A binder for this site on RelE, an addiction module toxin from Alphaproteobacteria, faces a mixed chemical surface: aromatic and aliphatic side chains lie beside acidic and basic ones on a mostly helical face. Here a nanobody is mutated against that surface, each round starting from the running best. All structures and changes in binding are computational predictions, not measurements.

Target sequence: MRIAWSPSALRDFARIYDYISAFNPMAACEMAERLRDAADSLRDFPERGRPIAQGRRELPVIWPYVIRYRIKEATVQILRVRHGRQHPLS

Starting nanobody: QVQLVESGGGMVQPGGSLRLSCAASGFNSKFTFMSWVRRAPGKGPEWVSSILGLLGVTLYADSVKGRFTISRDNAKNTLYLQMNSLKPEDTALYYCAKENFDFEEEFTDWGQGTQVTVSS

A model of the two together, with the target as the first chain:
Amino acid sequence: MRIAWSPSALRDFARIYDYISAFNPMAACEMAERLRDAADSLRDFPERGRPIAQGRRELPVIWPYVIRYRIKEATVQILRVRHGRQHPLS
Amino acid sequence: QVQLVESGGGMVQPGGSLRLSCAASGFNSKFTFMSWVRRAPGKGPEWVSSILGLLGVTLYADSVKGRFTISRDNAKNTLYLQMNSLKPEDTALYYCAKENFDFEEEFTDWGQGTQVTVSS
């Protein structure tokens, strides 16, 4: 399957990196690589994330960050990278 | 300290090619949005292309799609813009830019620019 990053997800990624990098550049690089690797794993395992509303899925990366995505045709669409403390159930 | 130094500009005839370089220091450009922005004489800035190296994402303005290619050399921390099929409209001062997404504001770090002149 292909991976496609939405504009919103790209902005989320950049913001998370910049935020962490202000405090700990090494941790920011490590987080960015984990986000990339988690998203890339969805090429072969698109169903690993838990289903959520509106046909979307969430994949935990490292607490508190999750990848929100949708499977459409042969493409995994990365929709958002979110802070998990903002879960709908909390 | 963020520093961006562009090079590779020059004069070229229409249909020609140039490759611009931007040497980055003070940060790892693999992890950030890096952009090329150009300013034609008497005009405001025009976004040309961006890359987010870690994710392998490249973006292009419609006016340059199919003619320009943005890329990076990770070992050299250097950004490139390969410009093919150049047109007189491409004449501009080309800037390398680092896009920042601060919590309260977004801002751009700029290089000094390199001149590209396309004329017969």

Numbering is sequential along each chain and follows no antibody scheme. Mutated residues always belong to the binder.

Round 1 introduces N28P+F33L in CDR1. Asn28 has no stable partner, and Phe33 rests against target Leu10. The predicted verdict is improved binding, and this becomes the running best. Leu33 keeps the Leu10 contact and Pro28 grazes target Tyr17. Binder Leu52 and Leu59 now reach Leu10 too, and binder Lys98 pairs with target Asp18, although binder Phe101 loses target Ala14 and its backbone hydrogen bond to Asp18. A smaller residue at 33 may let CDR2 close around Leu10, but proline could also help by stiffening CDR1.

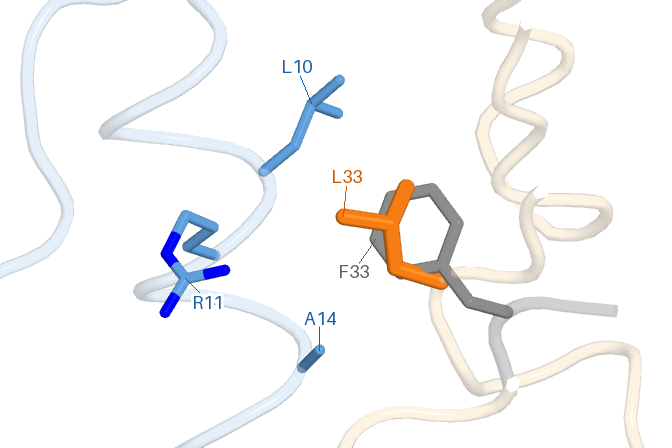
F33L near target Leu10, Arg11 and Ala14, with the old side chain gray, the new one orange and target residues blue. Throughout, dashed lines are the polar contacts of just the one model drawn; the discussion ignores those that don't recur across predictions.

Round 2 makes S29L+N100S. Ser29 in CDR1 has no lasting target contact, while Asn100 in CDR3 brushes target Asp18. The computed call is far worse. The variant cannot be placed reliably on the target, and the sparse original contacts do not explain why.

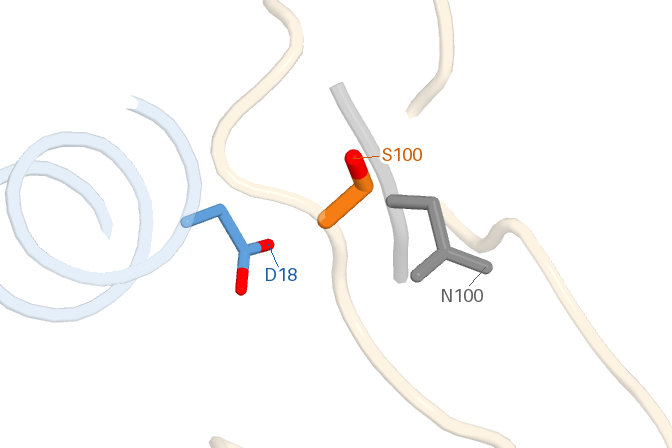
N100S beside target Asp18, overlaid on the earlier design's pose.

Round 3 examines L54H+L55D in CDR2. Leu54 lies against target Phe13, Ala32, Glu33 and Arg36, and Leu55 against Trp5, Phe13 and Arg36. Predicted binding is greatly diminished, and no dependable pose emerges. Burying polar groups against these aromatic rings probably costs too much in lost hydration, even with an arginine nearby.

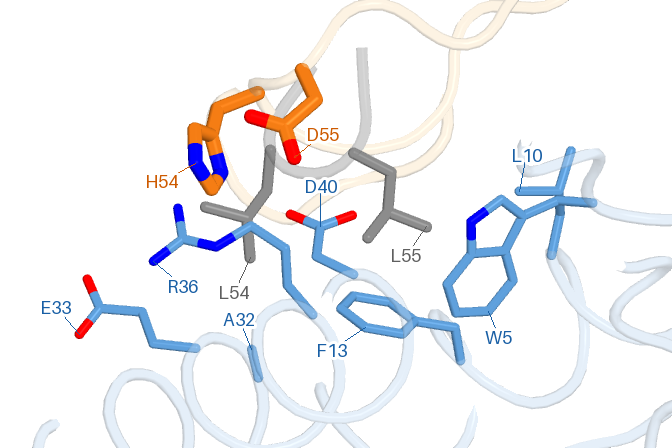
L54H+L55D on the earlier pose, among target Trp5, Phe13, Ala32, Glu33 and Arg36.

Round 4 tests K98R+E106Y in CDR3, where Lys98 forms a salt bridge with target Asp18 and Glu106 lightly touches target Arg11. In this binder, the pair reduces modelled binding. Neither new residue holds a target contact, though binder Phe101 regains target Ala14. The lost charge pairing may be responsible: arginine keeps lysine's charge without reproducing its bridge.

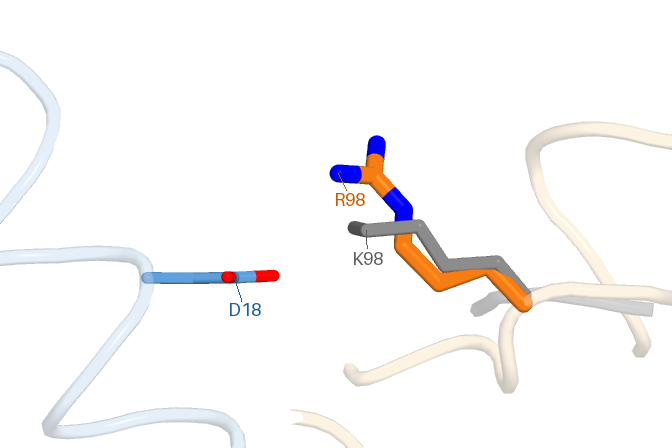
K98R beside target Asp18.

Round 5 combines F31Y+L55T+E99L across the three loops. Phe31 contacts target Tyr17, Cys29 and Ala32, Leu55 covers the Trp5 and Phe13 patch, and Glu99 bridges to Arg11. The verdict is sharply reduced predicted binding, without a trustworthy pose. Adding hydroxyls at largely nonpolar contacts is a plausible cause, inseparable here from removing the salt bridge.

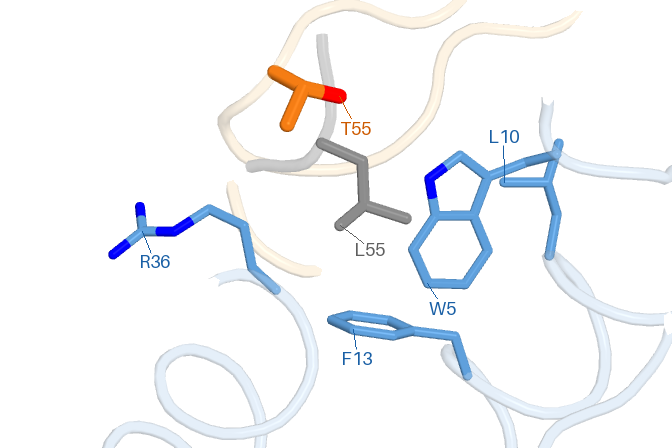
L55T on the earlier pose, with target Trp5, Leu10, Phe13 and Arg36.

Round 6 brings G56D+V57T+E99Q. In CDR2, Gly56 has no regular partner and Val57 meets target Trp5 and Leu10; Glu99 pairs with target Arg11. The modelled call is better, and all three mutations are carried forward. Asp56 makes no stable contact, Thr57 keeps only Leu10, and Gln99 skims target Arg11 and Asp18. Binder Lys98 loses its salt bridge, but binder Phe101 now packs against target Ala14 and Asp18 and recovers its backbone hydrogen bond. Better seating of Phe101 may outweigh the lost ion pairs, though no single mutation can be credited.

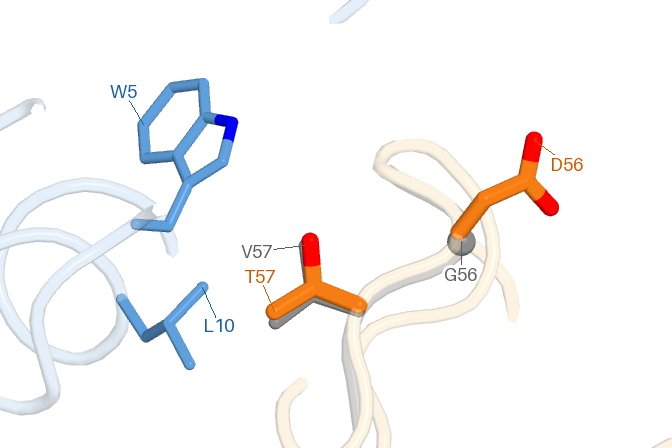
G56D+V57T near target Trp5 and Leu10.

Round 7 examines L55V+K98Y. Leu55 sits against target Trp5, Phe13 and Arg36, while Lys98 now only grazes Asp18. Expected binding is severely diminished, leaving the pose uncertain. Shorter, branched valine may fill the aromatic patch less well, or tyrosine may crowd the base of CDR3.

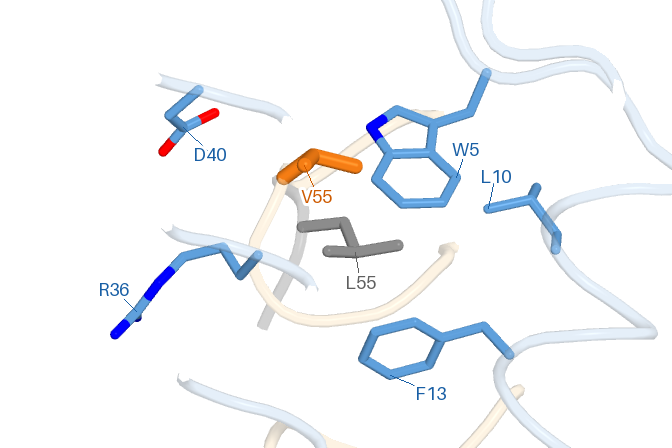
L55V on the earlier pose, facing target Trp5, Phe13 and Arg36.

Round 8 makes L55Y+Q99D, changing the same leucine and the glutamine that skims target Arg11 and Asp18. In this binder, the pair greatly reduces predicted binding. No pose is reliable, but tyrosine may be too bulky for the leucine's space, and aspartate could repel Asp18.

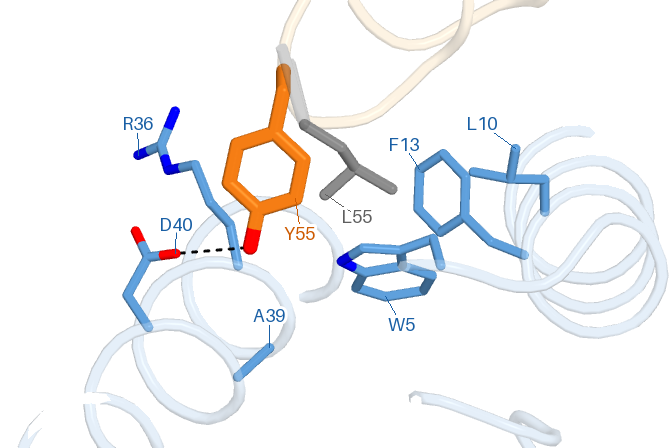
L55Y among target Trp5, Phe13, Arg36 and Asp40.

Round 9 tests L33F+L55Y, restoring the starting residue where Leu33 touches target Leu10 and again replacing the leucine on Trp5, Phe13 and Arg36. The computed verdict is much weaker binding. Phe33 reaches target Leu10, Phe13 and Ala14, while Tyr55 keeps Trp5 and Arg36 but trades Phe13 for packing and a hydrogen bond with Asp40. Binder Lys30 gains bonds to target Tyr17 and Glu33, and binder Phe31 also meets Glu33. However, binder Leu52 loses Leu10 and Phe13, and binder Thr32 loses Tyr17. The new polar contacts apparently cannot repay the disrupted nonpolar packing.

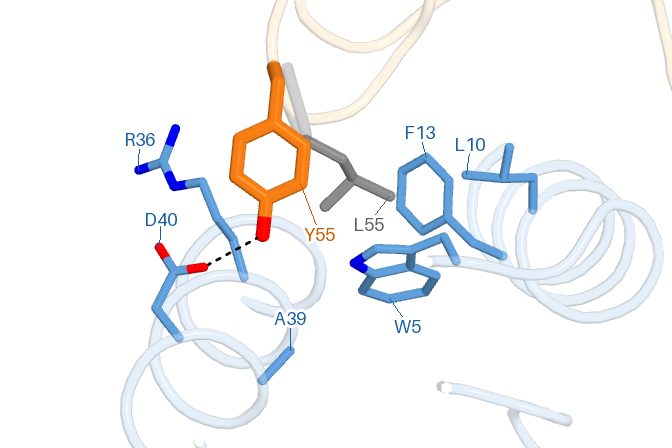
L55Y with target Trp5, Phe13, Arg36, Ala39 and Asp40.

Round 10 shrinks two side chains with F31L+L55V. Phe31 lies on target Tyr17, Cys29 and Ala32, and Leu55 on Trp5, Phe13 and Arg36. The predicted call is far worse. Leu31 loses Ala32, while Val55 keeps the leucine's partners. So small a contact change hardly explains the drop, although smaller residues may touch the same neighbours less snugly.

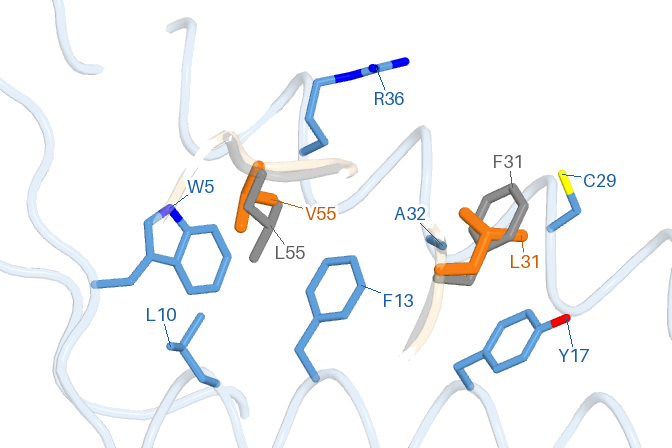
F31L+L55V against target Trp5, Phe13, Tyr17, Cys29, Ala32 and Arg36.

Round 11 examines L54F+N100S. Leu54 contacts target Phe13, Ala32, Glu33 and Arg36, and Asn100 brushes Asp18. Modelled binding is diminished. Phe54 retains those partners, Ser100 grazes target Arg15, and binder Leu33 gains target Arg11. Meanwhile binder Thr32 leaves Tyr17, and binder Phe101 loses Arg11 and its hydrogen bond to Asp18. Either mutation might have unsettled CDR3.

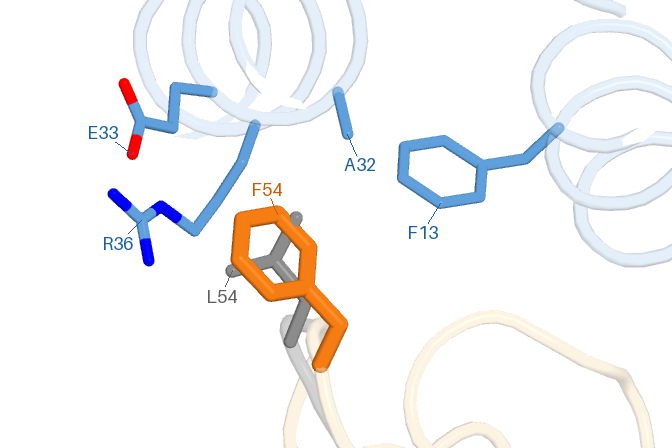
L54F among target Phe13, Ala32, Glu33 and Arg36.

Round 12 introduces T32L+L33W+L54E. Thr32 touches target Tyr17, Leu33 touches Leu10, and Leu54 spans Phe13, Ala32, Glu33 and Arg36. In this binder, the set strongly reduces expected binding and yields no credible pose. Tryptophan may overfill the space by Leu10, and glutamate would bring a like charge close to target Glu33.

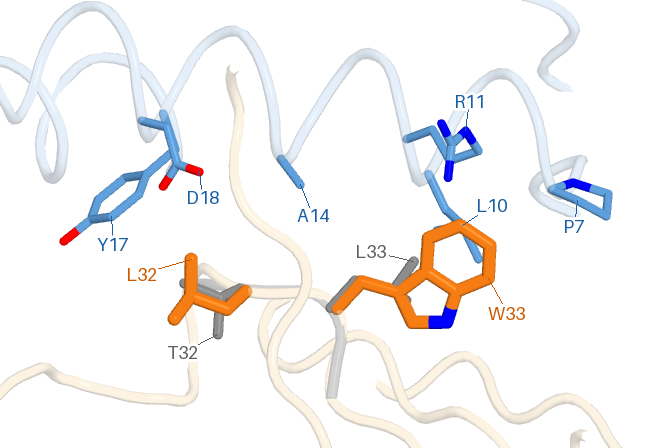
T32L+L33W on the earlier pose, near target Leu10, Ala14 and Tyr17.

Round 13 alters CDR3 with Q99Y+F101Q+E106W. Gln99 skims target Arg11 and Asp18, Phe101 lies along Arg11, Ala14, Arg15 and Asp18, and Glu106 bridges to both arginines. The predicted verdict is greatly reduced binding, with no secure placement. Losing both the ring that covers this helix and the acid that complements its charge is a likely cause.

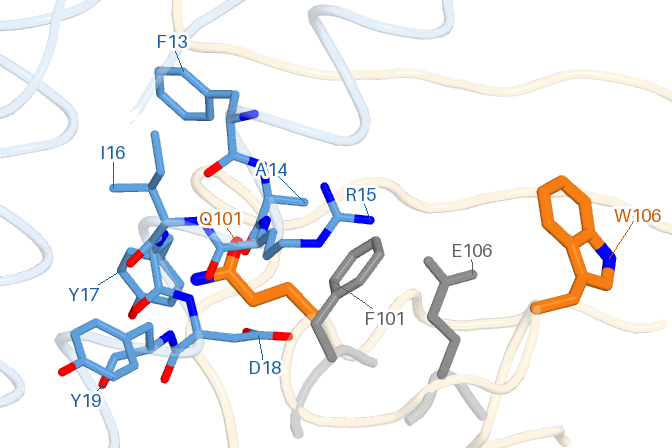
F101Q+E106W on the earlier pose, near target Ala14, Arg15 and Asp18.

Round 14 adds charges through L55E+Q99K+F101R. Leu55 covers the target's aromatic patch, while Gln99 grazes, and Phe101 packs along, the target helix from Arg11 to Asp18. The computed call is far worse, and the pose is unresolved. Although opposite charges are within reach, they probably cannot substitute for buried hydrophobic surface.

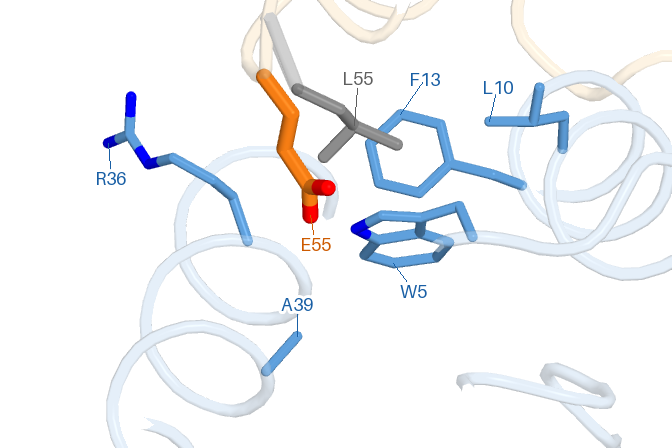
L55E on the earlier pose, beside target Trp5, Phe13 and Arg36.

Round 15 examines L52W+L55G+F101Y. Leu52 in CDR2 contacts target Leu10 and Phe13, Leu55 shares Phe13, and Phe101 rests over Ala14 and its neighbours. Predicted binding is heavily diminished, with no convincing pose. Glycine likely leaves a cavity and tryptophan may clash, so the round says little about tyrosine at 101 alone.

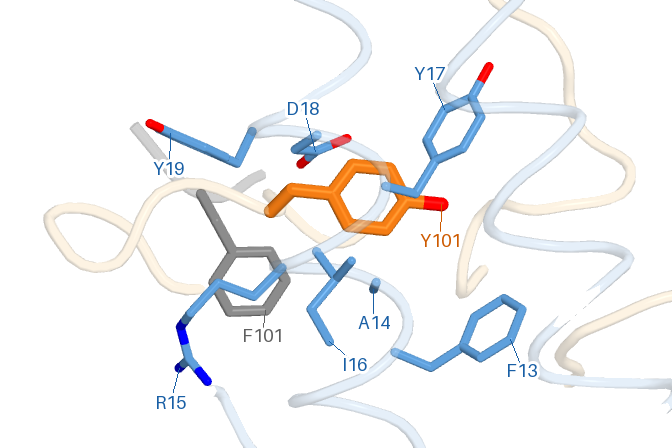
F101Y on the earlier pose, along target Ala14, Arg15 and Asp18.

Round 16 makes T32S+F103G. Thr32 in CDR1 rests on target Tyr17, and Phe103 in CDR3 has no persistent partner. In this binder, the pair boosts predicted binding and joins the running best. Ser32 has no stable contact, and Gly103 just reaches target Arg15. The contacts do not explain the gain, though removing an unengaged ring might let CDR3 settle more easily.

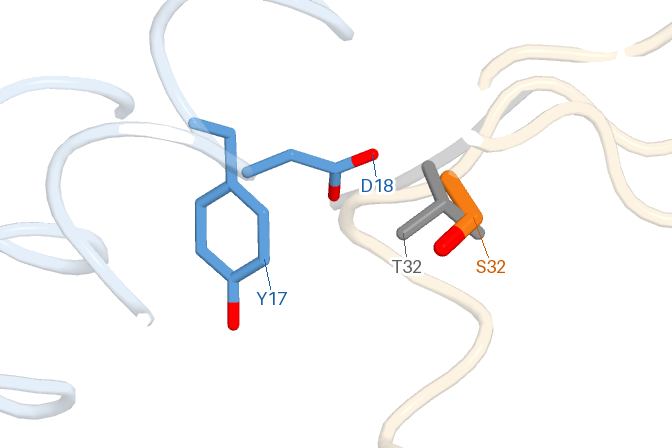
T32S near target Tyr17 and Asp18.

Round 17 tests F31M+L54D. Phe31 meets target Tyr17, Cys29 and Ala32, and Leu54 meets Phe13, Ala32, Glu33 and Arg36. The modelled verdict is much poorer binding, without a reliable pose. Aspartate, like glutamate earlier, probably suits neither the nonpolar surface nor nearby Glu33, and flexible methionine lacks the ring's flat face.

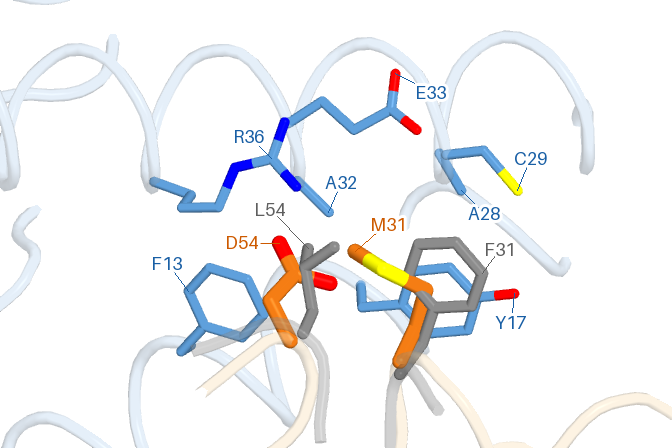
F31M+L54D on the earlier pose, among target Phe13, Tyr17, Cys29, Ala32, Glu33 and Arg36.

Round 18 places aromatics in CDR2 with L52Y+L54Y+L59F. Leu52 touches target Leu10 and Phe13, Leu54 spans Phe13, Ala32, Glu33 and Arg36, and Leu59 touches Leu10. The predicted call is worse. Tyr52 adds target Ala14, Phe59 adds target Pro7, and Tyr54 hydrogen bonds to Arg36 and the Glu33 backbone, but binder Leu33 loses Leu10. The larger rings may gain their contacts at the expense of a close overall fit.

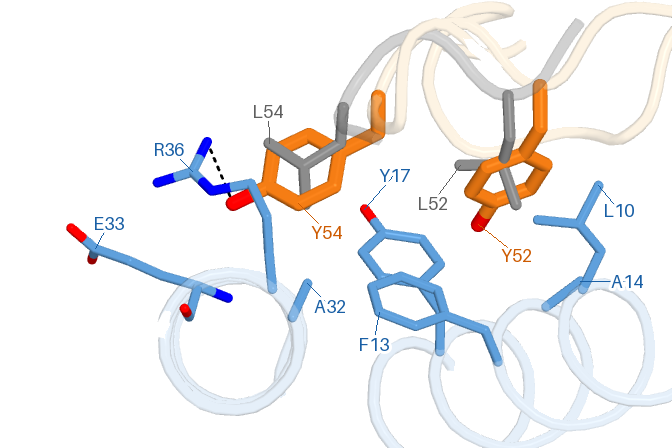
L52Y+L54Y against target Leu10, Phe13, Ala14, Glu33 and Arg36.

The best design overall comes from round 16 and carries N28P+T32S+F33L+G56D+V57T+E99Q+F103G. Its predicted binding is far better than that of the start, and its interface is modelled with confidence.

Final nanobody: QVQLVESGGGMVQPGGSLRLSCAASGFPSKFSLMSWVRRAPGKGPEWVSSILGLLDTTLYADSVKGRFTISRDNAKNTLYLQMNSLKPEDTALYYCAKQNFDGEEEFTDWGQGTQVTVSS

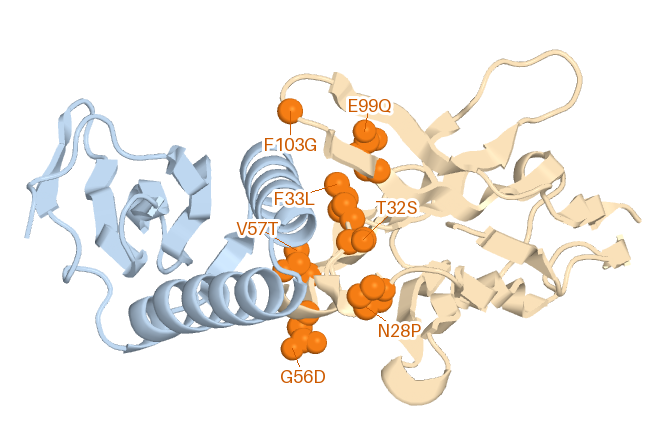
The final complex, with the target pale blue, the binder pale orange and side chains that differ from the start as orange spheres.

The predictions favor a closely fitted aliphatic core. Binder Leu54 and Leu55 cover the surface formed by target Trp5, Phe13, Ala32, Glu33 and Arg36, while binder Leu33, Leu52, Thr57 and Leu59 gather around target Leu10. Phenylalanines flank this core, with binder Phe31 on target Tyr17, Cys29 and Ala32, and binder Phe101 along the helix from Arg11 to Asp18, its backbone hydrogen bonded to Asp18. An acid at binder position 106 complements target Arg11, whereas the salt bridges from positions 98 and 99 can be given up.

Because the mutations always come in groups, preferences at single positions remain inferences. Still, every variant that replaces Leu55, Phe31 or Phe101 is predicted to bind far worse. At position 54, variants with phenylalanine or tyrosine lose less than those with histidine or an acid, but none matches leucine. The predictions therefore favor keeping these hydrophobic anchors, avoiding charge or extra bulk in the core even where it offers new hydrogen bonds, and seeking gains through smaller or more polar residues around them.